Designing a minibinder against a DsbA family protein

The binder covers a surface of helices, strands and the loops between them on a DsbA family protein from Pseudomonadota.

Target sequence: MNDLTLHYLYDPLCGWCYGASPLLAAACEVTGLDVRLHGGGMMTDANRQPVGAGLRHYVMPHDLRIAQLTGQPFGKDYFDGLLRDTSAVFDSAPPTAAVLAAEALDGLGAAMLARIQRAHYVEGRRIAERPVLLELGAELGLGEGFAEAFDACSGEPLRAHFALSLIHI

Starting minibinder: RRRRRRERLLELLRRIFRVAIRIESPNTVFISFFPVDDGDDPFFFPPFPLSPDGPSISSAELRSLFVLLLQDLIEFAREARRR

A model of the two together, with the target as the first chain:
Amino acid sequence: MNDLTLHYLYDPLCGWCYGASPLLAAACEVTGLDVRLHGGGMMTDANRQPVGAGLRHYVMPHDLRIAQLTGQPFGKDYFDGLLRDTSAVFDSAPPTAAVLAAEALDGLGAAMLARIQRAHYVEGRRIAERPVLLELGAELGLGEGFAEAFDACSGEPLRAHFALSLIHI
Amino acid sequence: RRRRRRERLLELLRRIFRVAIRIESPNTVFISFFPVDDGDDPFFFPPFPLSPDGPSISSAELRSLFVLLLQDLIEFAREARRR
Repeated sequence: MNDLTLHYLYDPLCGWCYGASPLLAAACEVTGLDVRLHGGGMMTDANRQPVGAGLRHYVMPHDLRIAQLTGQPFGKDYFDGLLRDTSAVFDSAPPTAAVLAAEALDGLGAAMLARIQRAHYVEGRRIAERPVLLELGAELGLGEGFAEAFDACSGEPLRAHFALSLIHI
Repeated sequence: RRRRRRERLLELLRRIFRVAIRIESPNTVFISFFPVDDGDDPFFFPPFPLSPDGPSISSAELRSLFVLLLQDLIEFAREARRR
């Protein structure tokens, strides 16, 4: 039984959201609190960002400042791998669909978000890609049905989710 | 005392993060750690809001204060339900 609903607005590609991830983890352990995650769609559709020198130049000073202020780890494979991988694209939509699917299947939305953030900022993995997200689901033990749930949470349901998040912002 | 602690925590959070907190009703709160109302393009990594000389508080202390904030909000919701 929960006395308070916390609507937590985030984006998987927001460095400050990664900086705050220990606070979300703590919130999920508070008795009487129902935590609900809402993706903001920061880098979707026309706002997707191909990796290149411009993107790296822009995000790296912010990421270093976040690391300094919060102590969150940022990996060499992120700074020197993913951020230099010109074939990669930053796209908030697929990782958000994975969070929704994990929540719908086993109530593991927050765990999936934390795993996605670690995959991105520490391990330098391409979290916009379906095969990568399915691997992360397997690592969390989501089991059978995650791929179907991920596909079901994509497309129009995801667009509806983003639209609702913007109303609450 | 609770009000002063809550105000101090909100100040500390905003010195580290670009955070917005909105209490919609006694039992509903929204929190965002990315800018949602800055008037600029929110989809292109908004300007960094903090100086390099941010607050000297440990990650563990910040987590504890955040939990205390959430517990205060829960108690407020419980009191509102009692009429």

All structures and effects here are computed, and none has been confirmed by experiment. Each design makes a pair of edits to the binder and is compared with the baseline, the best design so far.

Would swapping the baseline for the F30W, F33Y design improve binding? Result: No, the predicted change is lateral, and the baseline stays. On the binder's second strand, Trp30 keeps the target's His7 and His168 and also reaches its Leu9 and His38. In the following loop, Tyr33 trades the target's Leu23 for Cys17, while the binder's Phe34 loses packing. Gains and losses may cancel.

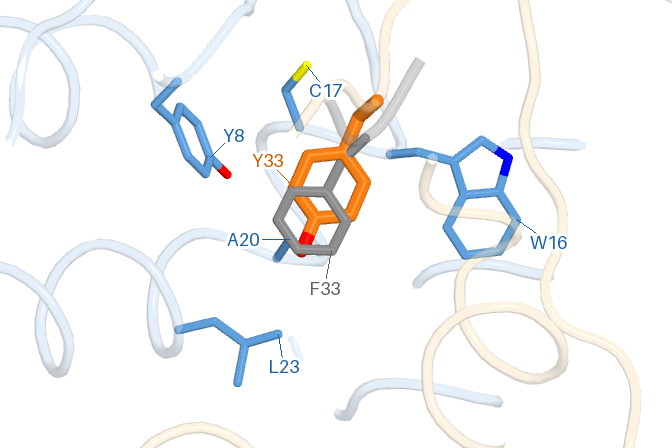
F33Y beside the target's Tyr8, Cys17, Ala20 and Leu23, with the old side chain gray, the new one orange and target residues blue. In every panel, a dashed line is a polar contact in that particular model; only those that persist from model to model count as bonds in the text.

Are F33L and F48H worth making? Result: Not for binding, where little change is expected, so neither is kept. Leu33 also trades the target's Leu23 for Cys17 and adds a backbone hydrogen bond to its Leu9. The more polar His48 gives up loop packing on the target's Trp16, Arg65 and Leu69, which may be dispensable or offset.

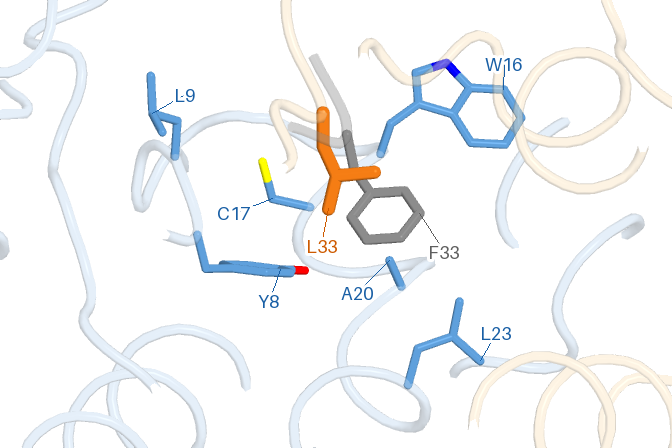
F33L near the target's Tyr8, Leu9, Cys17 and Leu23.

If R22Y and F66V were the only differences, would binding remain the same? Result: No, it is predicted to fall sharply, and both are dropped. Tyr22, on the first strand, loses arginine's hydrogen bond to the backbone of the target's His168. Val66, on the second helix, still meets the target's Leu23, but with less bulk. Either could be responsible.

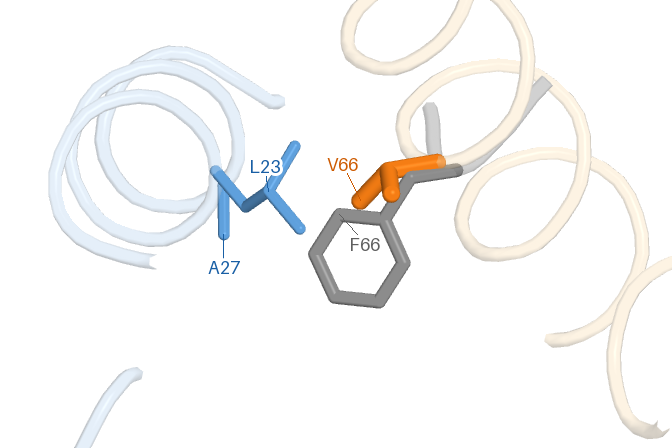
F66V near the target's Leu23 and Ala27.

Do I31F and Q71I improve recognition of the target? Result: No, predicted recognition is about the same, and the baseline stands. Phe31 preserves packing on the target's Leu6 and backbone hydrogen bonds to its His7 and Leu9, so this strand position seems to tolerate a ring. Helix residue 71 merely grazes the target's Val30 as glutamine and has no steady partner as isoleucine.

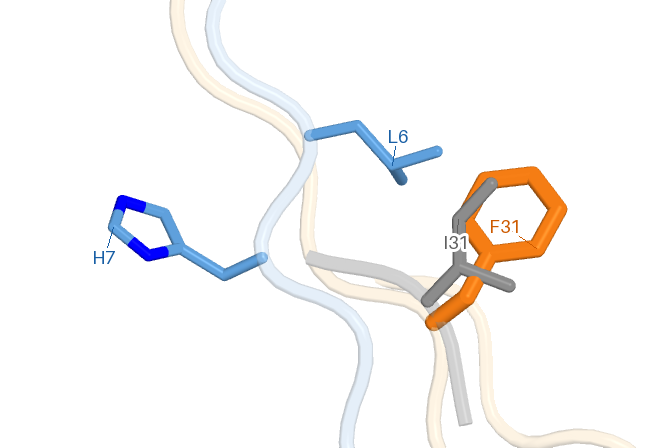
F31, from the I31F edit, beside the target's Leu6 and His7.

Do L73V and R81K weaken or strengthen the association? Result: They weaken it greatly in the prediction and are discarded. Both lie on the second helix. Val73 still touches the target's Leu4, but Lys81 loses arginine's salt bridge to its Asp3, so keeping the charge does not preserve that contact. Valine also suits helices less well than leucine, which may contribute.

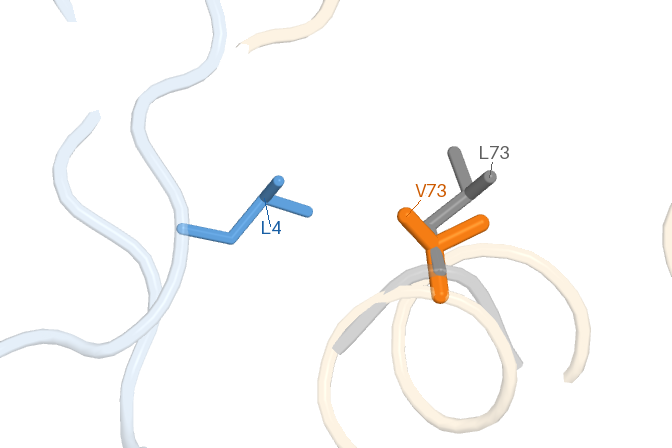
L73V beside the target's Leu4.

Is there any binding benefit from F17N and L73V? Result: None; the pair is a large predicted liability and is set aside. The binder can no longer be placed reliably. Its loop residue Phe17 ordinarily rests on the target's Trp16, Gly19, Ala20, Leu23 and Thr70, a largely nonpolar patch that probably suits asparagine poorly. Shortening Leu73 may share the blame.

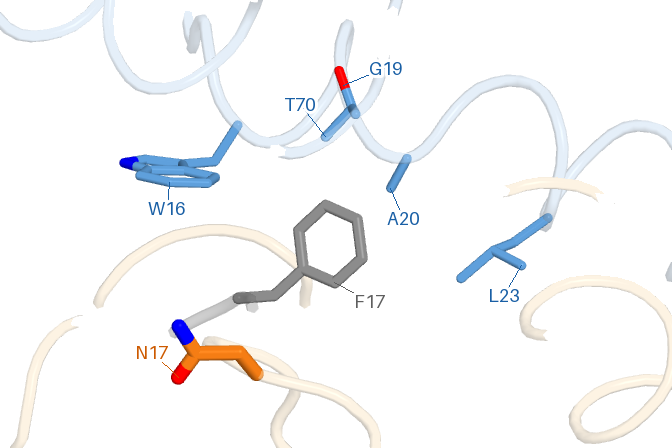
F17N with the target's Trp16, Gly19, Ala20, Leu23 and Thr70.

Would moving to the I31V, F45I design improve binding? Result: Yes, an improvement is predicted, and this becomes the baseline. Val31, well suited to a strand, retains isoleucine's packing and backbone bonds. Loop residue 45 leaves the target's Met42 and Tyr58 for its Arg65, giving up a backbone hydrogen bond. These contacts do not clearly explain the gain.

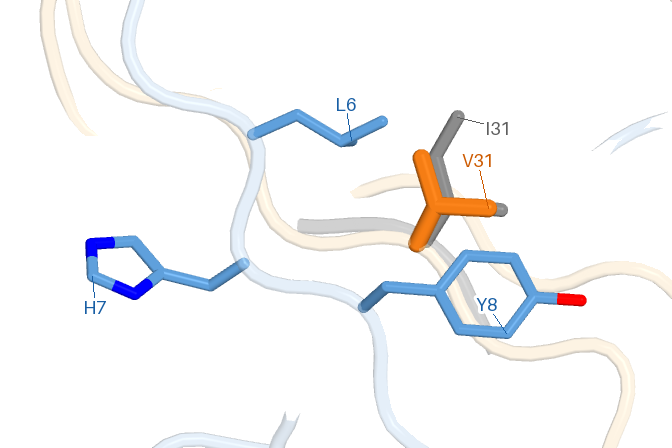
I31V beside the target's Leu6, His7 and Tyr8.

Are N27L and S32Y worth making? Result: Probably not; binding is predicted to fall steeply, so the baseline holds. Leu27, in the loop before the second strand, keeps the backbone bond to the target's Thr5. Tyr32 adds the target's Ile169 to serine's contact with Leu9. However, the binder's Ile16, Phe17 and Phe34 each lose a contact, suggesting that the new bulk disturbs the fit.

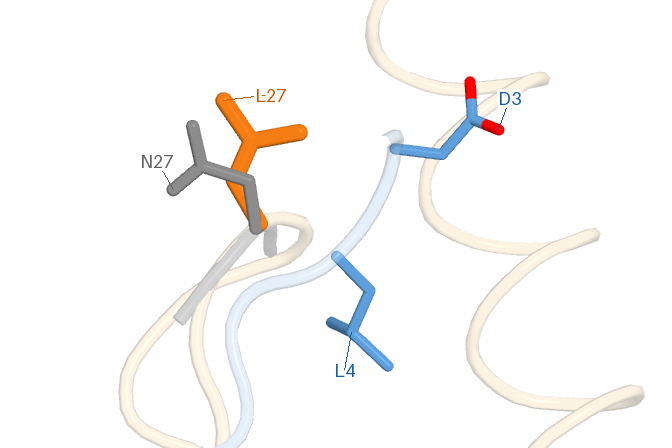
N27L near the target's Asp3 and Leu4.

With only F33L and I45T changed, would binding stay the same? Result: No, a large decrease is expected, and neither is kept. Leu33 repeats its earlier contacts. Thr45 exchanges packing on the target's Arg65 for a backbone hydrogen bond to its Trp16. Since F33L appeared in a neutral design, suspicion falls on polar threonine, although the baseline has since changed.

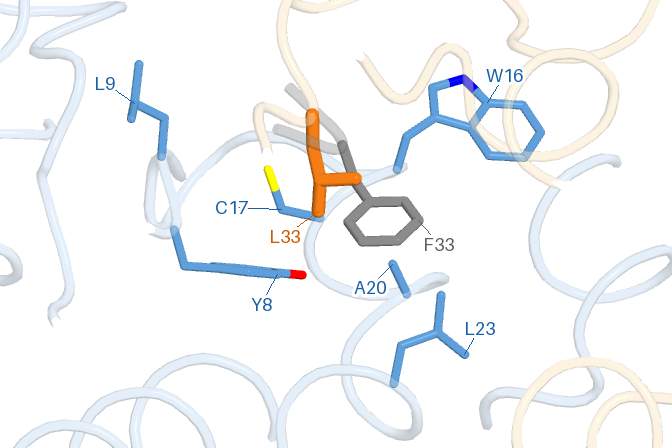
F33L near the target's Tyr8, Leu9, Cys17 and Ala20.

Do N27V and P49L improve recognition? Result: No, predicted recognition worsens greatly, and both are dropped. Val27 retains the backbone bond to the target's Thr5, and residue 49 only brushes its Arg65 and Leu69, before and after. Packing slips elsewhere, perhaps because asparagine and proline help shape their loops.

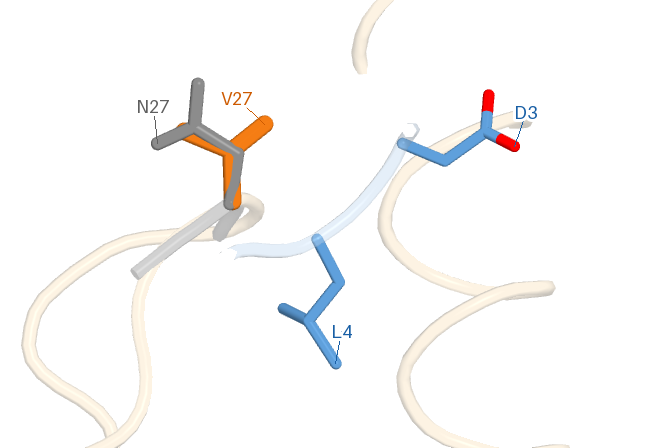
N27V near the target's Asp3 and Leu4.

Do L50T and R78K weaken or strengthen the association? Result: Neither, by prediction, so the baseline remains. Thr50 loses leucine's packing on the target's Arg65. On the second helix, Lys78 touches the target's Asp3 without arginine's salt bridge. New contacts from the binder's Phe43, Ile45 and Phe48 may compensate.

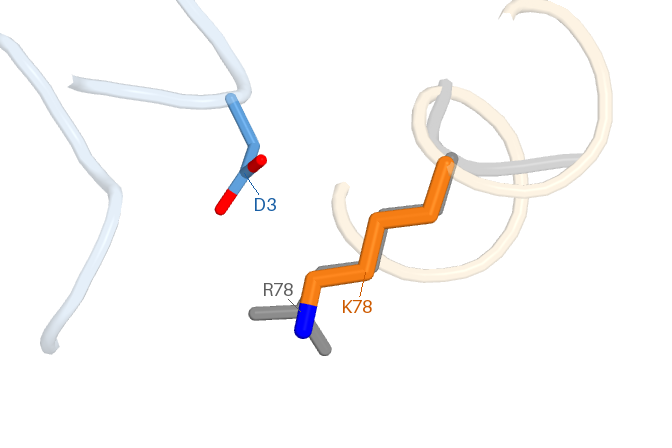
R78K beside the target's Asp3.

Is there any binding benefit from F17Y and P42V? Result: None; a large loss is predicted, and both are discarded. Again no reliable bound arrangement emerges. Pro42 has no steady target contact, though it may stiffen its loop. Tyrosine's hydroxyl may fit poorly where Phe17 meets the target's Trp16, Gly19 and Ala20, consistent with the outcome for asparagine.

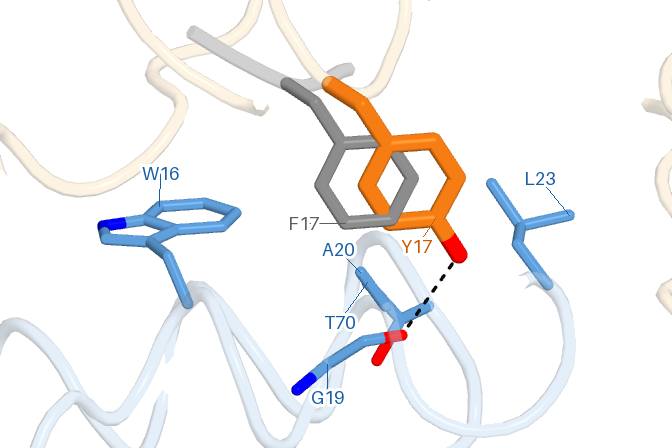
F17Y with the target's Trp16, Gly19, Ala20, Leu23 and Thr70.

Would the L73A, R78K design improve on the baseline? Result: No, it is a large predicted setback and is set aside. Lys78 again loses the salt bridge to the target's Asp3, a loss tolerated alongside L50T, which points toward L73A. Leucine and alanine both just skim the target's Leu4 here, so Leu73 may instead support the binder's own fold.

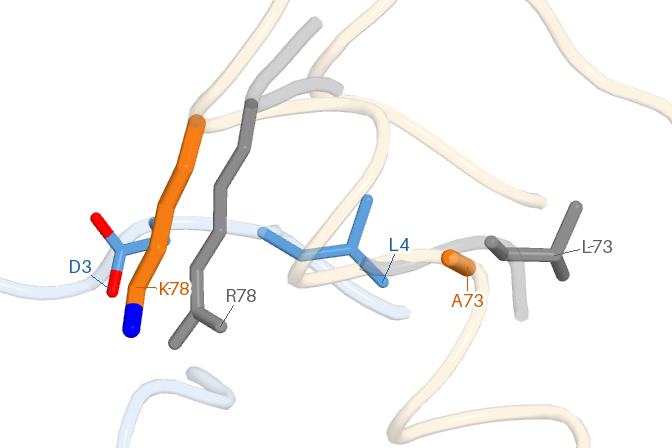
R78K and L73A near the target's Asp3 and Leu4.

Are P42L and I74R worth making? Result: Probably not; predicted binding drops sharply, and the baseline stays. Leu42 makes only a glancing contact with the target's Tyr58. Arg74 leaves the target's Leu4, touches its Gly32 and hydrogen-bonds to its Thr31 backbone. The helix's Arg63 and Val67 also lose packing, so a new polar bond may be poor compensation for nonpolar fit.

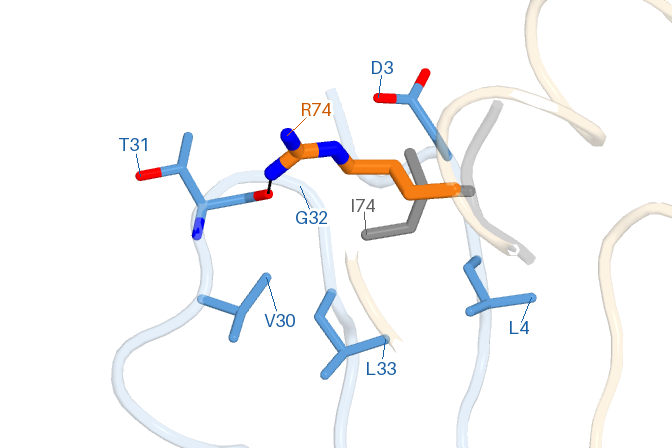
I74R near the target's Asp3, Leu4, Thr31 and Gly32.

If I16V and F30Y were the only differences, would binding remain the same? Result: No, it is predicted to increase, and both are carried forward. Tyr30 keeps the ring against the target's His7 and His168 and adds a hydrogen bond to the latter. Val16, on the first helix, touches the target's Leu69 more lightly than isoleucine. The new bond is a plausible cause, though untested alone.

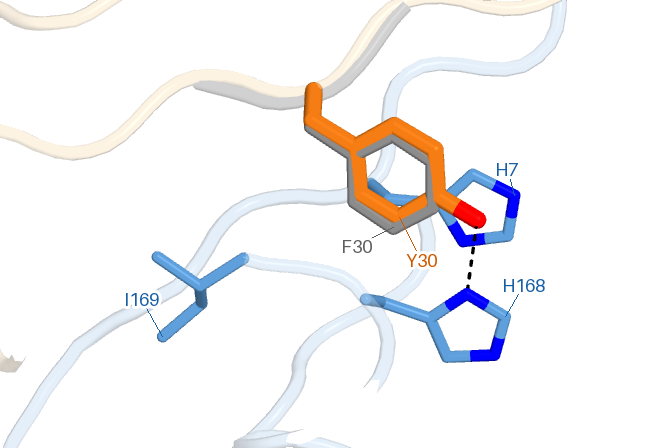
F30Y beside the target's His7, His168 and Ile169.

Do N27D and F34I improve recognition? Result: Yes, predicted recognition improves, giving a new baseline. Asp27 keeps the backbone bond to the target's Thr5. Loop residue Ile34 retains the target's Leu9, Tyr10, Cys14, Cys17 and Met42 but leaves its Asp11, while the binder's Pro35 gains the target's Trp16. The smaller nonpolar side chain may let this loop settle better.

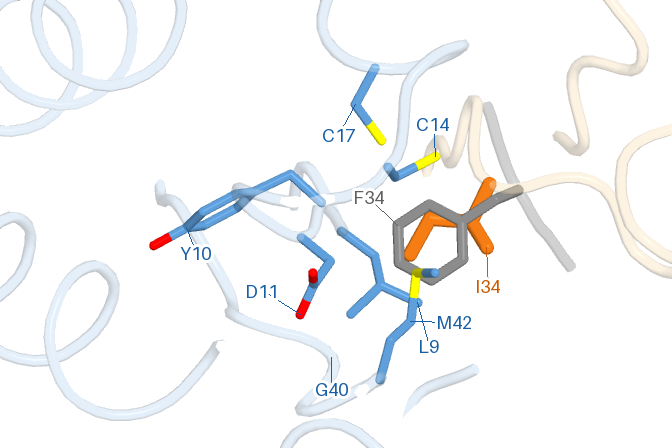
F34I among the target's Leu9, Tyr10, Asp11, Cys14, Cys17 and Met42.

Do D27S and A77T weaken or strengthen the association? Result: They are predicted to weaken it greatly, and neither is kept. Ser27 preserves the bond to the target's Thr5, and helix residue Thr77 sits more closely on its Asp3 than alanine does. Yet the binder's Val16 and Phe17 lose packing, hinting at a shift that the local contacts do not explain.

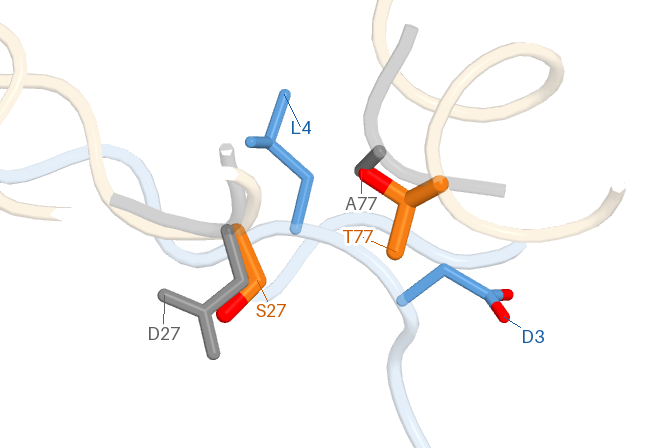
D27S and A77T near the target's Asp3 and Leu4.

The best design overall carries I16V, N27D, F30Y, I31V, F34I and F45I. It is predicted to bind far better than the start, with a confidently modelled interface.

Final sequence: RRRRRRERLLELLRRVFRVAIRIESPDTVYVSFIPVDDGDDPFFIPPFPLSPDGPSISSAELRSLFVLLLQDLIEFAREARRR

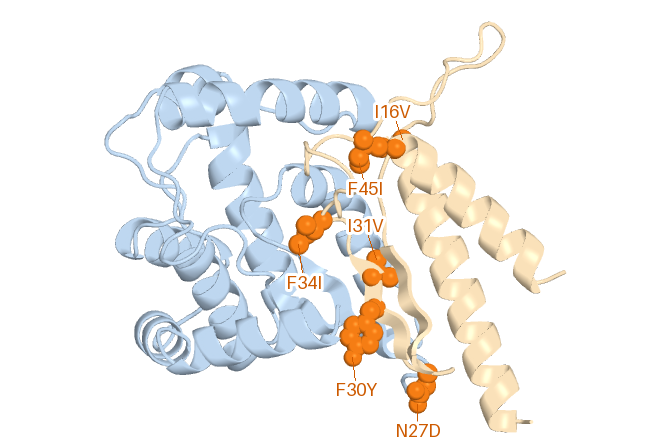
The final complex, with the target pale blue, the binder pale orange and side chains that differ from the start as orange spheres.

The predictions favor a binder that pairs its backbone with the target's Thr5, His7 and Leu9, using valines at binder positions 29 and 31 and a tyrosine at 30 that bonds to the target's His168. They favor nonpolar side chains nearby: Phe17 and Phe33 around the target's Ala20, Ile34 by its cysteines, and Phe66, Val67, Leu70 and Ile74 along the second helix. The binder's Arg22 bonds to the target's His168 backbone, while its Arg78 and Arg81 pair with the target's Asp3, with Arg78 apparently more replaceable.

Because edits come in pairs, the cautions are inferences. The predictions argue against polar groups at binder positions 17, 45 and 74, shrinking Phe66 or Leu73, replacing Pro42 or Pro49, and departing from aspartate or asparagine at 27.